Antibody variants against the moth allergen Tha p 1

The starting design is an antibody Fv that sits across a helical stretch and the neighbouring loops of Tha p 1, an allergen from Thaumetopoea pityocampa. Every structure and binding outcome here comes from computation, not from experiment.

Target: GETYSDKYDTIDVNEVLQSERLLKGYVECLLDKGRCTPDGKELKDTLPDALEHECSKCTEKQKSGADTVIRHLVNKRPELWKELAVKYDPENIYQERYKDRLESVKEH

Starting design: VH: QVQLVQSGAEVKKPGSSVKVSCKASGYTFTFYYLHWVRQAPGQGLEWMGEILLGSGSTDYNQRFKGRVTITADESTSTAYMELSSLRSEDTAVYYCARDDADDIMVIAIWGQGTLVTVSS VL: DIVMTQTPLSLSVTPGQPASISCRSSQSLQLSRGQILLHWYLQKPGQSPQLLIYEGSNRFSGVPDRFSGSGSGTDFTLKISRVEAEDVGVYYCMQDFDLPLTFGQGTKLEIK

Structure prediction before any mutation:
Amino acid sequence: GETYSDKYDTIDVNEVLQSERLLKGYVECLLDKGRCTPDGKELKDTLPDALEHECSKCTEKQKSGADTVIRHLVNKRPELWKELAVKYDPENIYQERYKDRLESVKEH
Amino acid sequence: QVQLVQSGAEVKKPGSSVKVSCKASGYTFTFYYLHWVRQAPGQGLEWMGEILLGSGSTDYNQRFKGRVTITADESTSTAYMELSSLRSEDTAVYYCARDDADDIMVIAIWGQGTLVTVSS
Amino acid sequence: DIVMTQTPLSLSVTPGQPASISCRSSQSLQLSRGQILLHWYLQKPGQSPQLLIYEGSNRFSGVPDRFSGSGSGTDFTLKISRVEAEDVGVYYCMQDFDLPLTFGQGTKLEIK
Repeated sequence: GETYSDKYDTIDVNEVLQSERLLKGYVECLLDKGRCTPDGKELKDTLPDALEHECSKCTEKQKSGADTVIRHLVNKRPELWKELAVKYDPENIYQERYKDRLESVKEH
Repeated sequence: QVQLVQSGAEVKKPGSSVKVSCKASGYTFTFYYLHWVRQAPGQGLEWMGEILLGSGSTDYNQRFKGRVTITADESTSTAYMELSSLRSEDTAVYYCARDDADDIMVIAIWGQGTLVTVSS
Repeated sequence: DIVMTQTPLSLSVTPGQPASISCRSSQSLQLSRGQILLHWYLQKPGQSPQLLIYEGSNRFSGVPDRFSGSGSGTDFTLKISRVEAEDVGVYYCMQDFDLPLTFGQGTKLEIK
């Protein structure tokens, strides 16, 4: 089916996660606290649709990247995960809907 | 045109604190990082920390071991850097610097510098 | 911390001749998408630093085209094709790939 643009699929998410400055920048962009790089803006624009549709429109690299990022945030940066959840899941709809998947990433 | 104007030179005794101000003038359009960088006499540049204007989020160079505190007052467009427990090695010119207004996101706008001299 | 090593630390150049300054980082400053988080600054005598080159090779607004930047990975070079008297000062490379931001030691350029 239809997928989001793959323009930024060459971005190495592990590279971002290993740099506190890069990670902070993307999170600040997503939270509307700071400026966005072009790829960060794309992420921000697509994130609500991806949450609603279980990333069904994501490329395989985007699905893999999302899993890697969520695993890192939940396990290593729960304070950032909480801030993002307040903005993008304020009614806790997606965390309940995807509860089993979220529990599985905590165990890695 | 954005300009950063810093407070004047200070002479301090060891063990005291100094608070340097940095006032932005001109048009400020969106959230920017404001940085503090120091330069000891005859030496190179040393990054001390940054603050994201608007959110107040800070990050510091761990070399200063919690002696530096960066704050901002948006209502006056002024940032501050406070360095505590001063030593003679802290004698330096202290610069504030900001990311450029365009999409560059690289330090491009510098204040004139503030000389802080620490001596008994 | 990412260590930035400049060579040479001092240059004396006859006006009109080229100059080349090297900067080496202790880890790659290049993102997988190709973006280079390495920048060059000039501090003229008695002045604040000024941005010359950003992201490896881009000249900042108002910087003469005799200045060019190149390199990738961990090795970067600033070149001045024909040194002028106004180019005197200390040149610094700086990385903003990761915190803390770090500068090279500086390269002092003098006219001979």

Numbering runs sequentially along each chain, and residues without a heavy-chain or light-chain label belong to the target. The heavy chain covers E28, K33 and R35, the light chain reaches E15 and S19, and the two meet at R21. Each candidate is compared with the working design, the best so far.

1. Heavy-chain F31 rests against K33, and heavy-chain M105 against R35 and C36. Evaluate heavy-chain F31->G with M105->D: better binder, worse binder, or equivalent? About equivalent, by prediction, so neither is kept. The glycine only grazes R35. The aspartate forms a salt bridge with R35 while heavy-chain D99 loses its own, so one acid may simply be standing in for another.

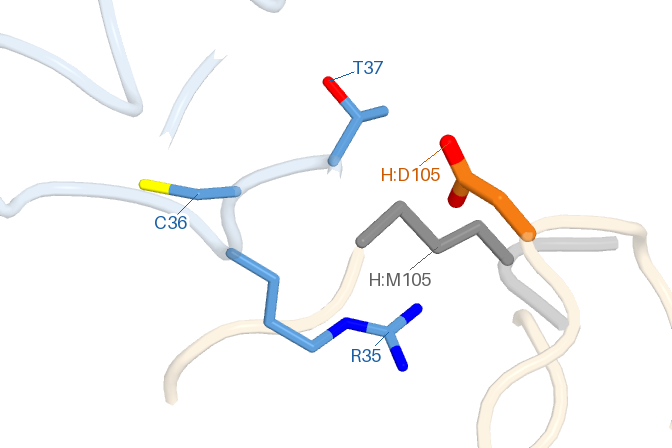
Heavy-chain M105->D beside R35, C36 and T37, with the old side chain gray, the new one orange and target residues blue. Here and below, any dashes link polar atoms that lie close in one sampled model; the text counts only contacts that most of the models share.

2. Heavy-chain F31 and D100 both make backbone hydrogen bonds to R35. Assume heavy-chain F31->D and D100->E are introduced. Is binding predicted to drop? No, it is predicted to stay level, and the working design stands. Both bonds survive, probably because they depend little on these side chains, although position 31 no longer leans on K33.

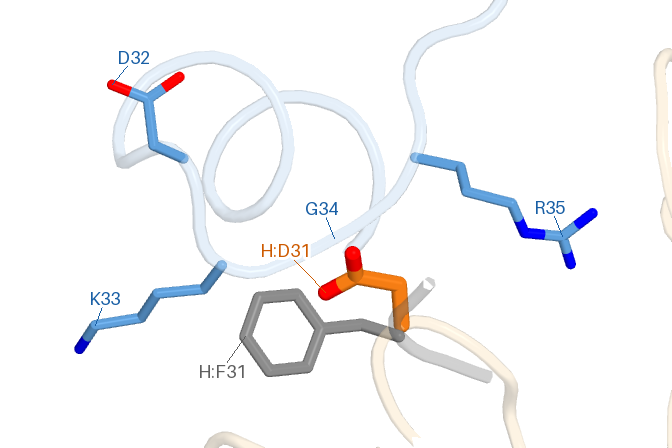
Heavy-chain F31->D beside D32, K33, G34 and R35.

3. At those same two partners of R35, do heavy-chain F31->Y and D100->W make a better binder? No, the prediction is much the same, and neither stays. The tyrosine keeps the old contacts and adds a hydrogen bond to the D32 backbone. The tryptophan finds no lasting partner, so its bulk seems to offer little.

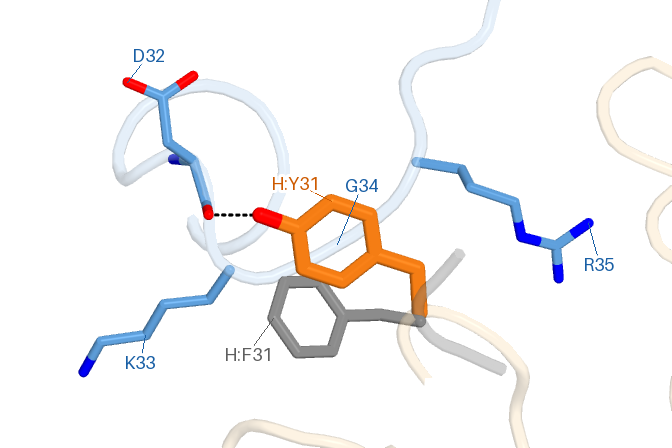
Heavy-chain F31->Y with the target loop from D32 to R35.

4. Heavy-chain E50 forms a salt bridge with R21. Would weaker binding be expected from heavy-chain E50->Y? No, slightly better binding is predicted, and this becomes the working design. The tyrosine has no stable contact with the target. Nearby, heavy-chain S57 takes over from heavy-chain Y33 in bonding to E28, and heavy-chain L52 reaches G34. These shifts do not clearly explain the gain.

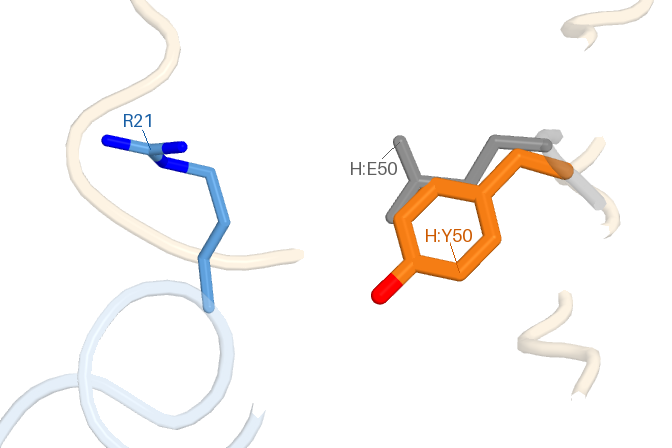
Heavy-chain E50->Y beside R21.

5. Heavy-chain F31 still lies against K33, and heavy-chain M105 against R35 and C36. What is the expected outcome of heavy-chain F31->G with M105->Y? Probably unchanged binding, so the pair is set aside. The glycine only skims the loop, while the tyrosine meets R35 and T37 and hydrogen-bonds to the C36 backbone. A gain may offset a loss, or neither may matter much.

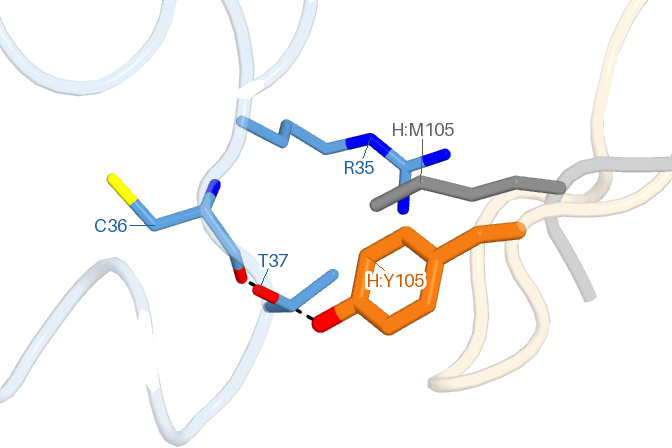
Heavy-chain M105->Y beside R35, C36 and T37.

6. Light-chain S32 hydrogen-bonds to E15 through both backbone and side chain, and light-chain L99 leans on R21. Evaluate light-chain S32->N with L99->Q: better, worse, or equivalent? Far worse, by prediction, and both are discarded. The antibody cannot be placed reliably on the target, so no new contacts can be read. Perhaps E15 needs the compact serine, or R21 a more hydrophobic neighbour, but the two effects cannot be separated.

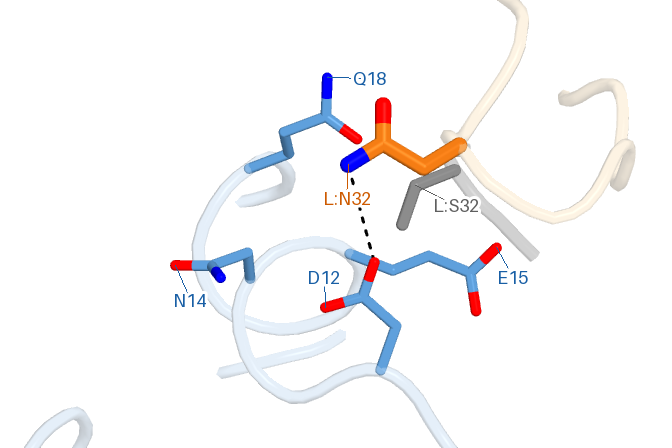
Light-chain S32->N near D12, N14, E15 and Q18, with the old binder laid onto the new pose.

7. Light-chain R33 forms a salt bridge with D39, and light-chain L99 touches R21. Do light-chain R33->N and L99->Y make a better binder? Yes, they are predicted to, and both are carried forward. The asparagine settles against T10 and I11, and the tyrosine spans E20 and R21. Heavy-chain Y50 also gains a hydrogen bond to K24. A broad ring plausibly suits the long carbon stems of charged side chains, though either replacement could supply the benefit.

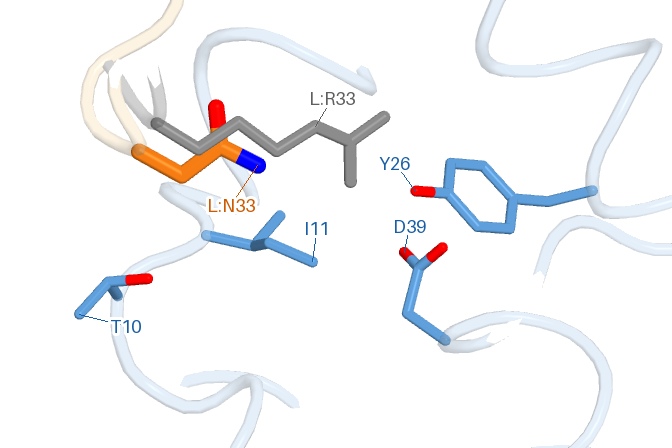
Light-chain R33->N with T10, I11, Y26 and D39.

8. Light-chain Q30 brushes E15, while light-chain D98 sits against S19 and hydrogen-bonds to the E20 backbone. Would weaker binding be expected from light-chain Q30->R with D98->K? Yes, much weaker binding is predicted, and the working design stands. The arginine still only brushes E15, the lysine hardly reaches R21, and heavy-chain M105 leaves R35 and C36. Added positive charge near a surface bearing R21 and K24 may shift the whole antibody, but neither replacement can be blamed alone.

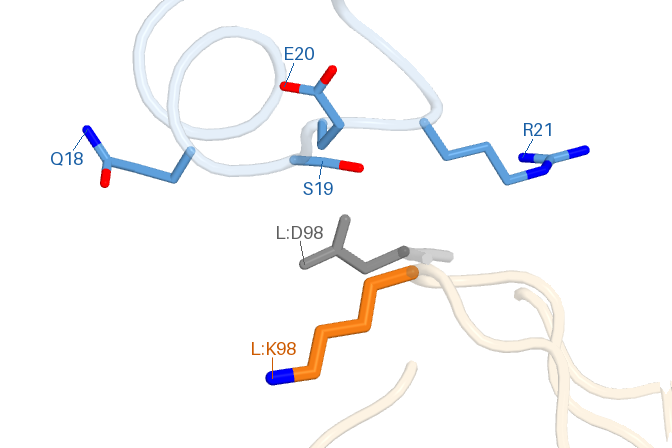
Light-chain D98->K beside Q18, S19, E20 and R21.

9. Heavy-chain Y50 hydrogen-bonds to K24, and light-chain F97 makes a backbone hydrogen bond to S19. What is the expected outcome of heavy-chain Y50->E with light-chain F97->L? Improved binding is predicted, and both enter the working design. The glutamate restores the R21 salt bridge, while the leucine keeps the S19 bond and nestles against L22. Since tyrosine was earlier slightly preferred to this glutamate, the new hydrophobic contact is the likelier cause, though it is not tested alone.

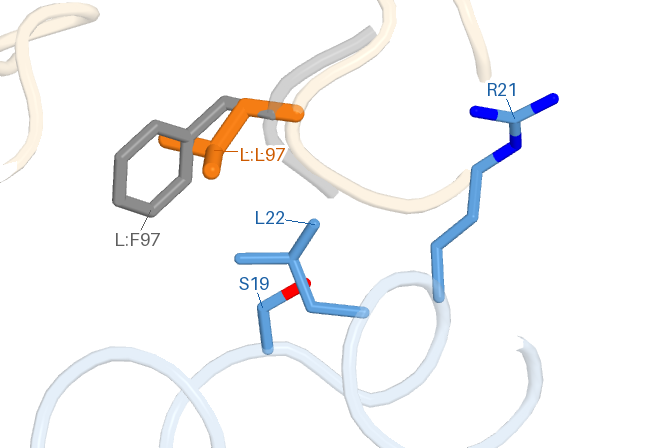
Light-chain F97->L beside S19, R21 and L22.

10. Heavy-chain F31 contacts K33 and R35, and light-chain D96 holds R21 by a backbone hydrogen bond and a salt bridge. Assume heavy-chain F31->G and light-chain D96->N are introduced. Is binding predicted to drop? No, it is predicted to stay level, and neither is adopted. The glycine is left at the fringe of the loop, and the asparagine keeps only the backbone bond. Both the ring and the charge therefore seem dispensable.

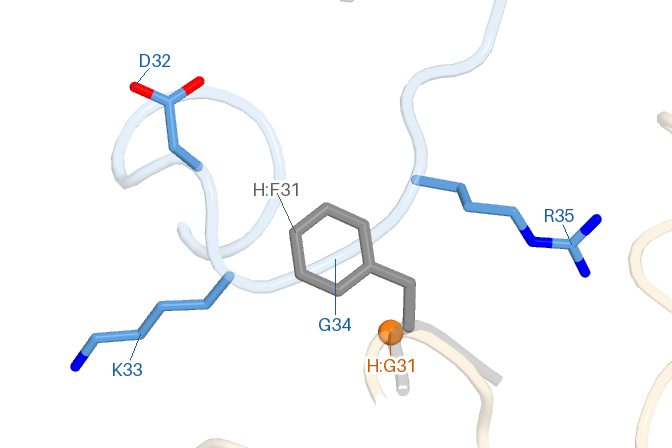
Heavy-chain F31->G beside D32, K33, G34 and R35.

11. Heavy-chain A101 just reaches R35, and light-chain L37 just reaches L22. Do heavy-chain A101->D and light-chain L37->F make a better binder? Yes, slightly, by prediction, and both are kept. The aspartate remains marginal to R35, but the phenylalanine now presses on L22. Fuller cover of that hydrophobic side chain is a plausible reason, although longer-range attraction between the acid and R35 may contribute.

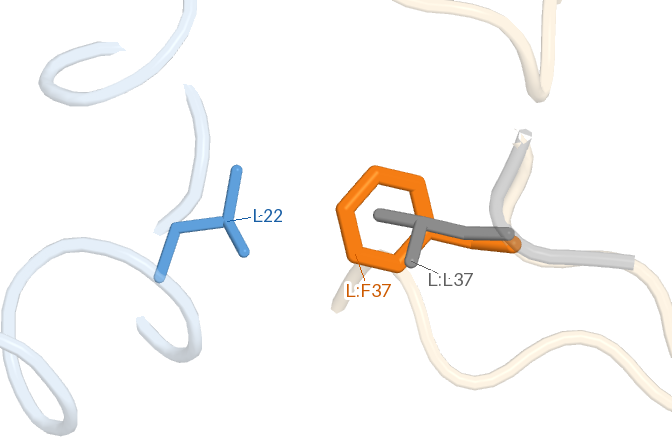
Light-chain L37->F beside L22.

12. Light-chain D98 touches S19 and hydrogen-bonds to the backbone of E20 and R21, while light-chain L101 lies against R21. Would weaker binding be expected from light-chain D98->K with L101->Q? No, comparable binding is predicted, and the working design stays. The lysine keeps the S19 contact without the hydrogen bonds, and the glutamine scarcely meets R21. Lysine is thus tolerated here, which suggests that the fall in candidate 8 involves light-chain R30, the combined charge or the different background.

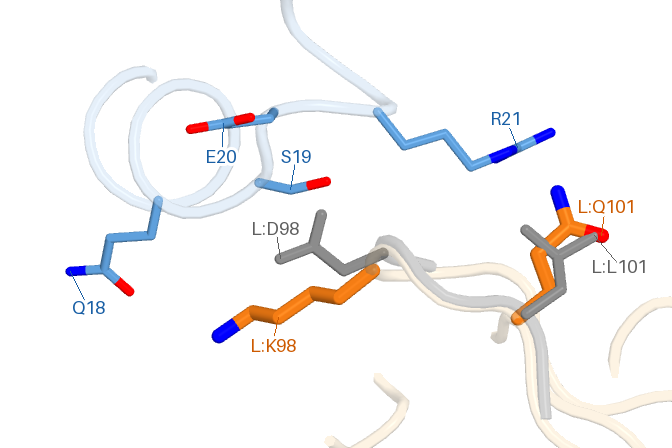
Light-chain D98->K and L101->Q with Q18, S19, E20 and R21.

13. Heavy-chain E50 and D59 form salt bridges with R21 and K24, respectively. What is the expected outcome of heavy-chain E50->Y with D59->Q? Probably unchanged binding, and neither is retained. The tyrosine only grazes K24 and E28, while the glutamine and the backbone of heavy-chain T58 hydrogen-bond to K24. Neutral bonds may compensate, since salt bridges exposed to water often bring little net benefit.

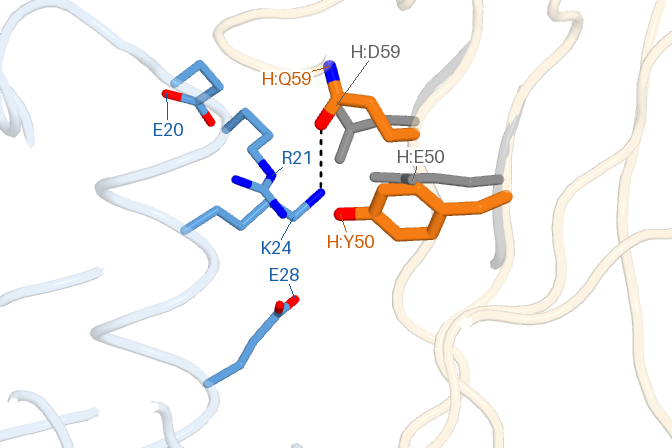
Heavy-chain D59->Q and E50->Y with E20, R21, K24 and E28.

14. Heavy-chain L34 has no lasting target contact, whereas light-chain Y99 lies across E20, R21 and K24. Evaluate heavy-chain L34->I with light-chain Y99->L: better, worse, or equivalent? Worse, by prediction, so both are dropped. The isoleucine stays clear of the target, the leucine covers only R21, and heavy-chain E50 loses its salt bridge. Loss of the broad ring is the likely cause, consistent with candidate 7, though an indirect effect of the isoleucine remains possible.

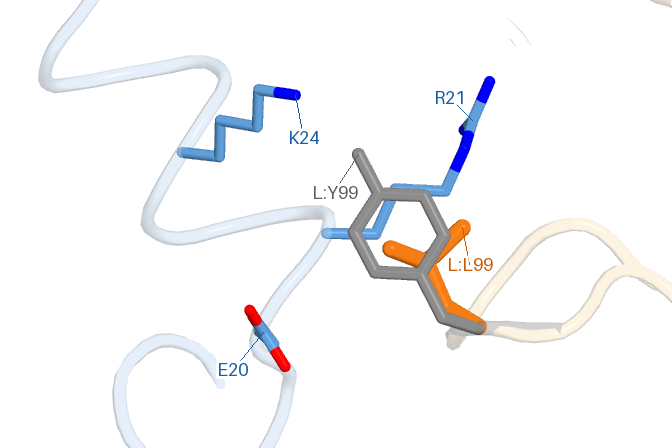
Light-chain Y99->L beside E20, R21 and K24.

The best design overall is candidate 11, which has a confidently modelled interface and is predicted to bind far better than the start. It carries heavy-chain A101->D and light-chain R33->N, L37->F, F97->L and L99->Y, with heavy-chain position 50 back at glutamate.

Final design: VH: QVQLVQSGAEVKKPGSSVKVSCKASGYTFTFYYLHWVRQAPGQGLEWMGEILLGSGSTDYNQRFKGRVTITADESTSTAYMELSSLRSEDTAVYYCARDDDDDIMVIAIWGQGTLVTVSS VL: DIVMTQTPLSLSVTPGQPASISCRSSQSLQLSNGQIFLHWYLQKPGQSPQLLIYEGSNRFSGVPDRFSGSGSGTDFTLKISRVEAEDVGVYYCMQDLDYPLTFGQGTKLEIK

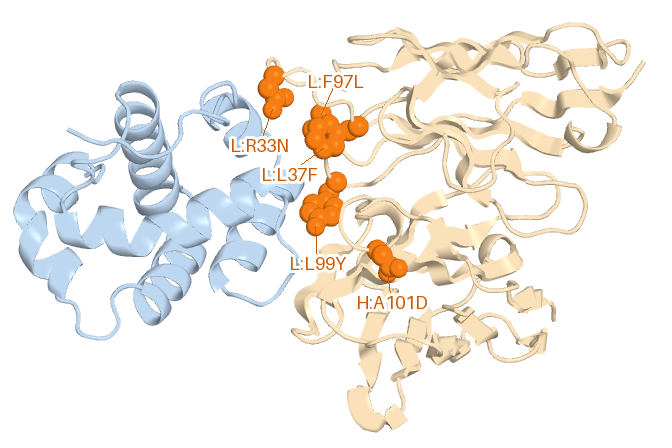
The whole final complex, with the target pale blue, the binder pale orange and the side chains that differ from the start as orange spheres.

What, then, does this target want from a binder? The predictions favor close cover of the helix around R21 and L22: an aromatic ring at light-chain 99 across E20, R21 and K24, and hydrophobic side chains at light-chain 37 and 97 against L22. They also favor serine at light-chain 32 for E15, and asparagine at light-chain 33 beside T10 and I11. Each preference is inferred from paired replacements.

On the heavy chain, the favored design offers acids at positions 50, 59 and 99 to R21, K24 and R35, although these salt bridges can be traded for other contacts at little predicted cost. Heavy-chain 31, 100 and 105 accept varied side chains without evident gain. The predictions argue against pairing light-chain N32 with light-chain Q99, adding positive charge at light-chain 30 and 98 together, and giving up the ring at light-chain 99.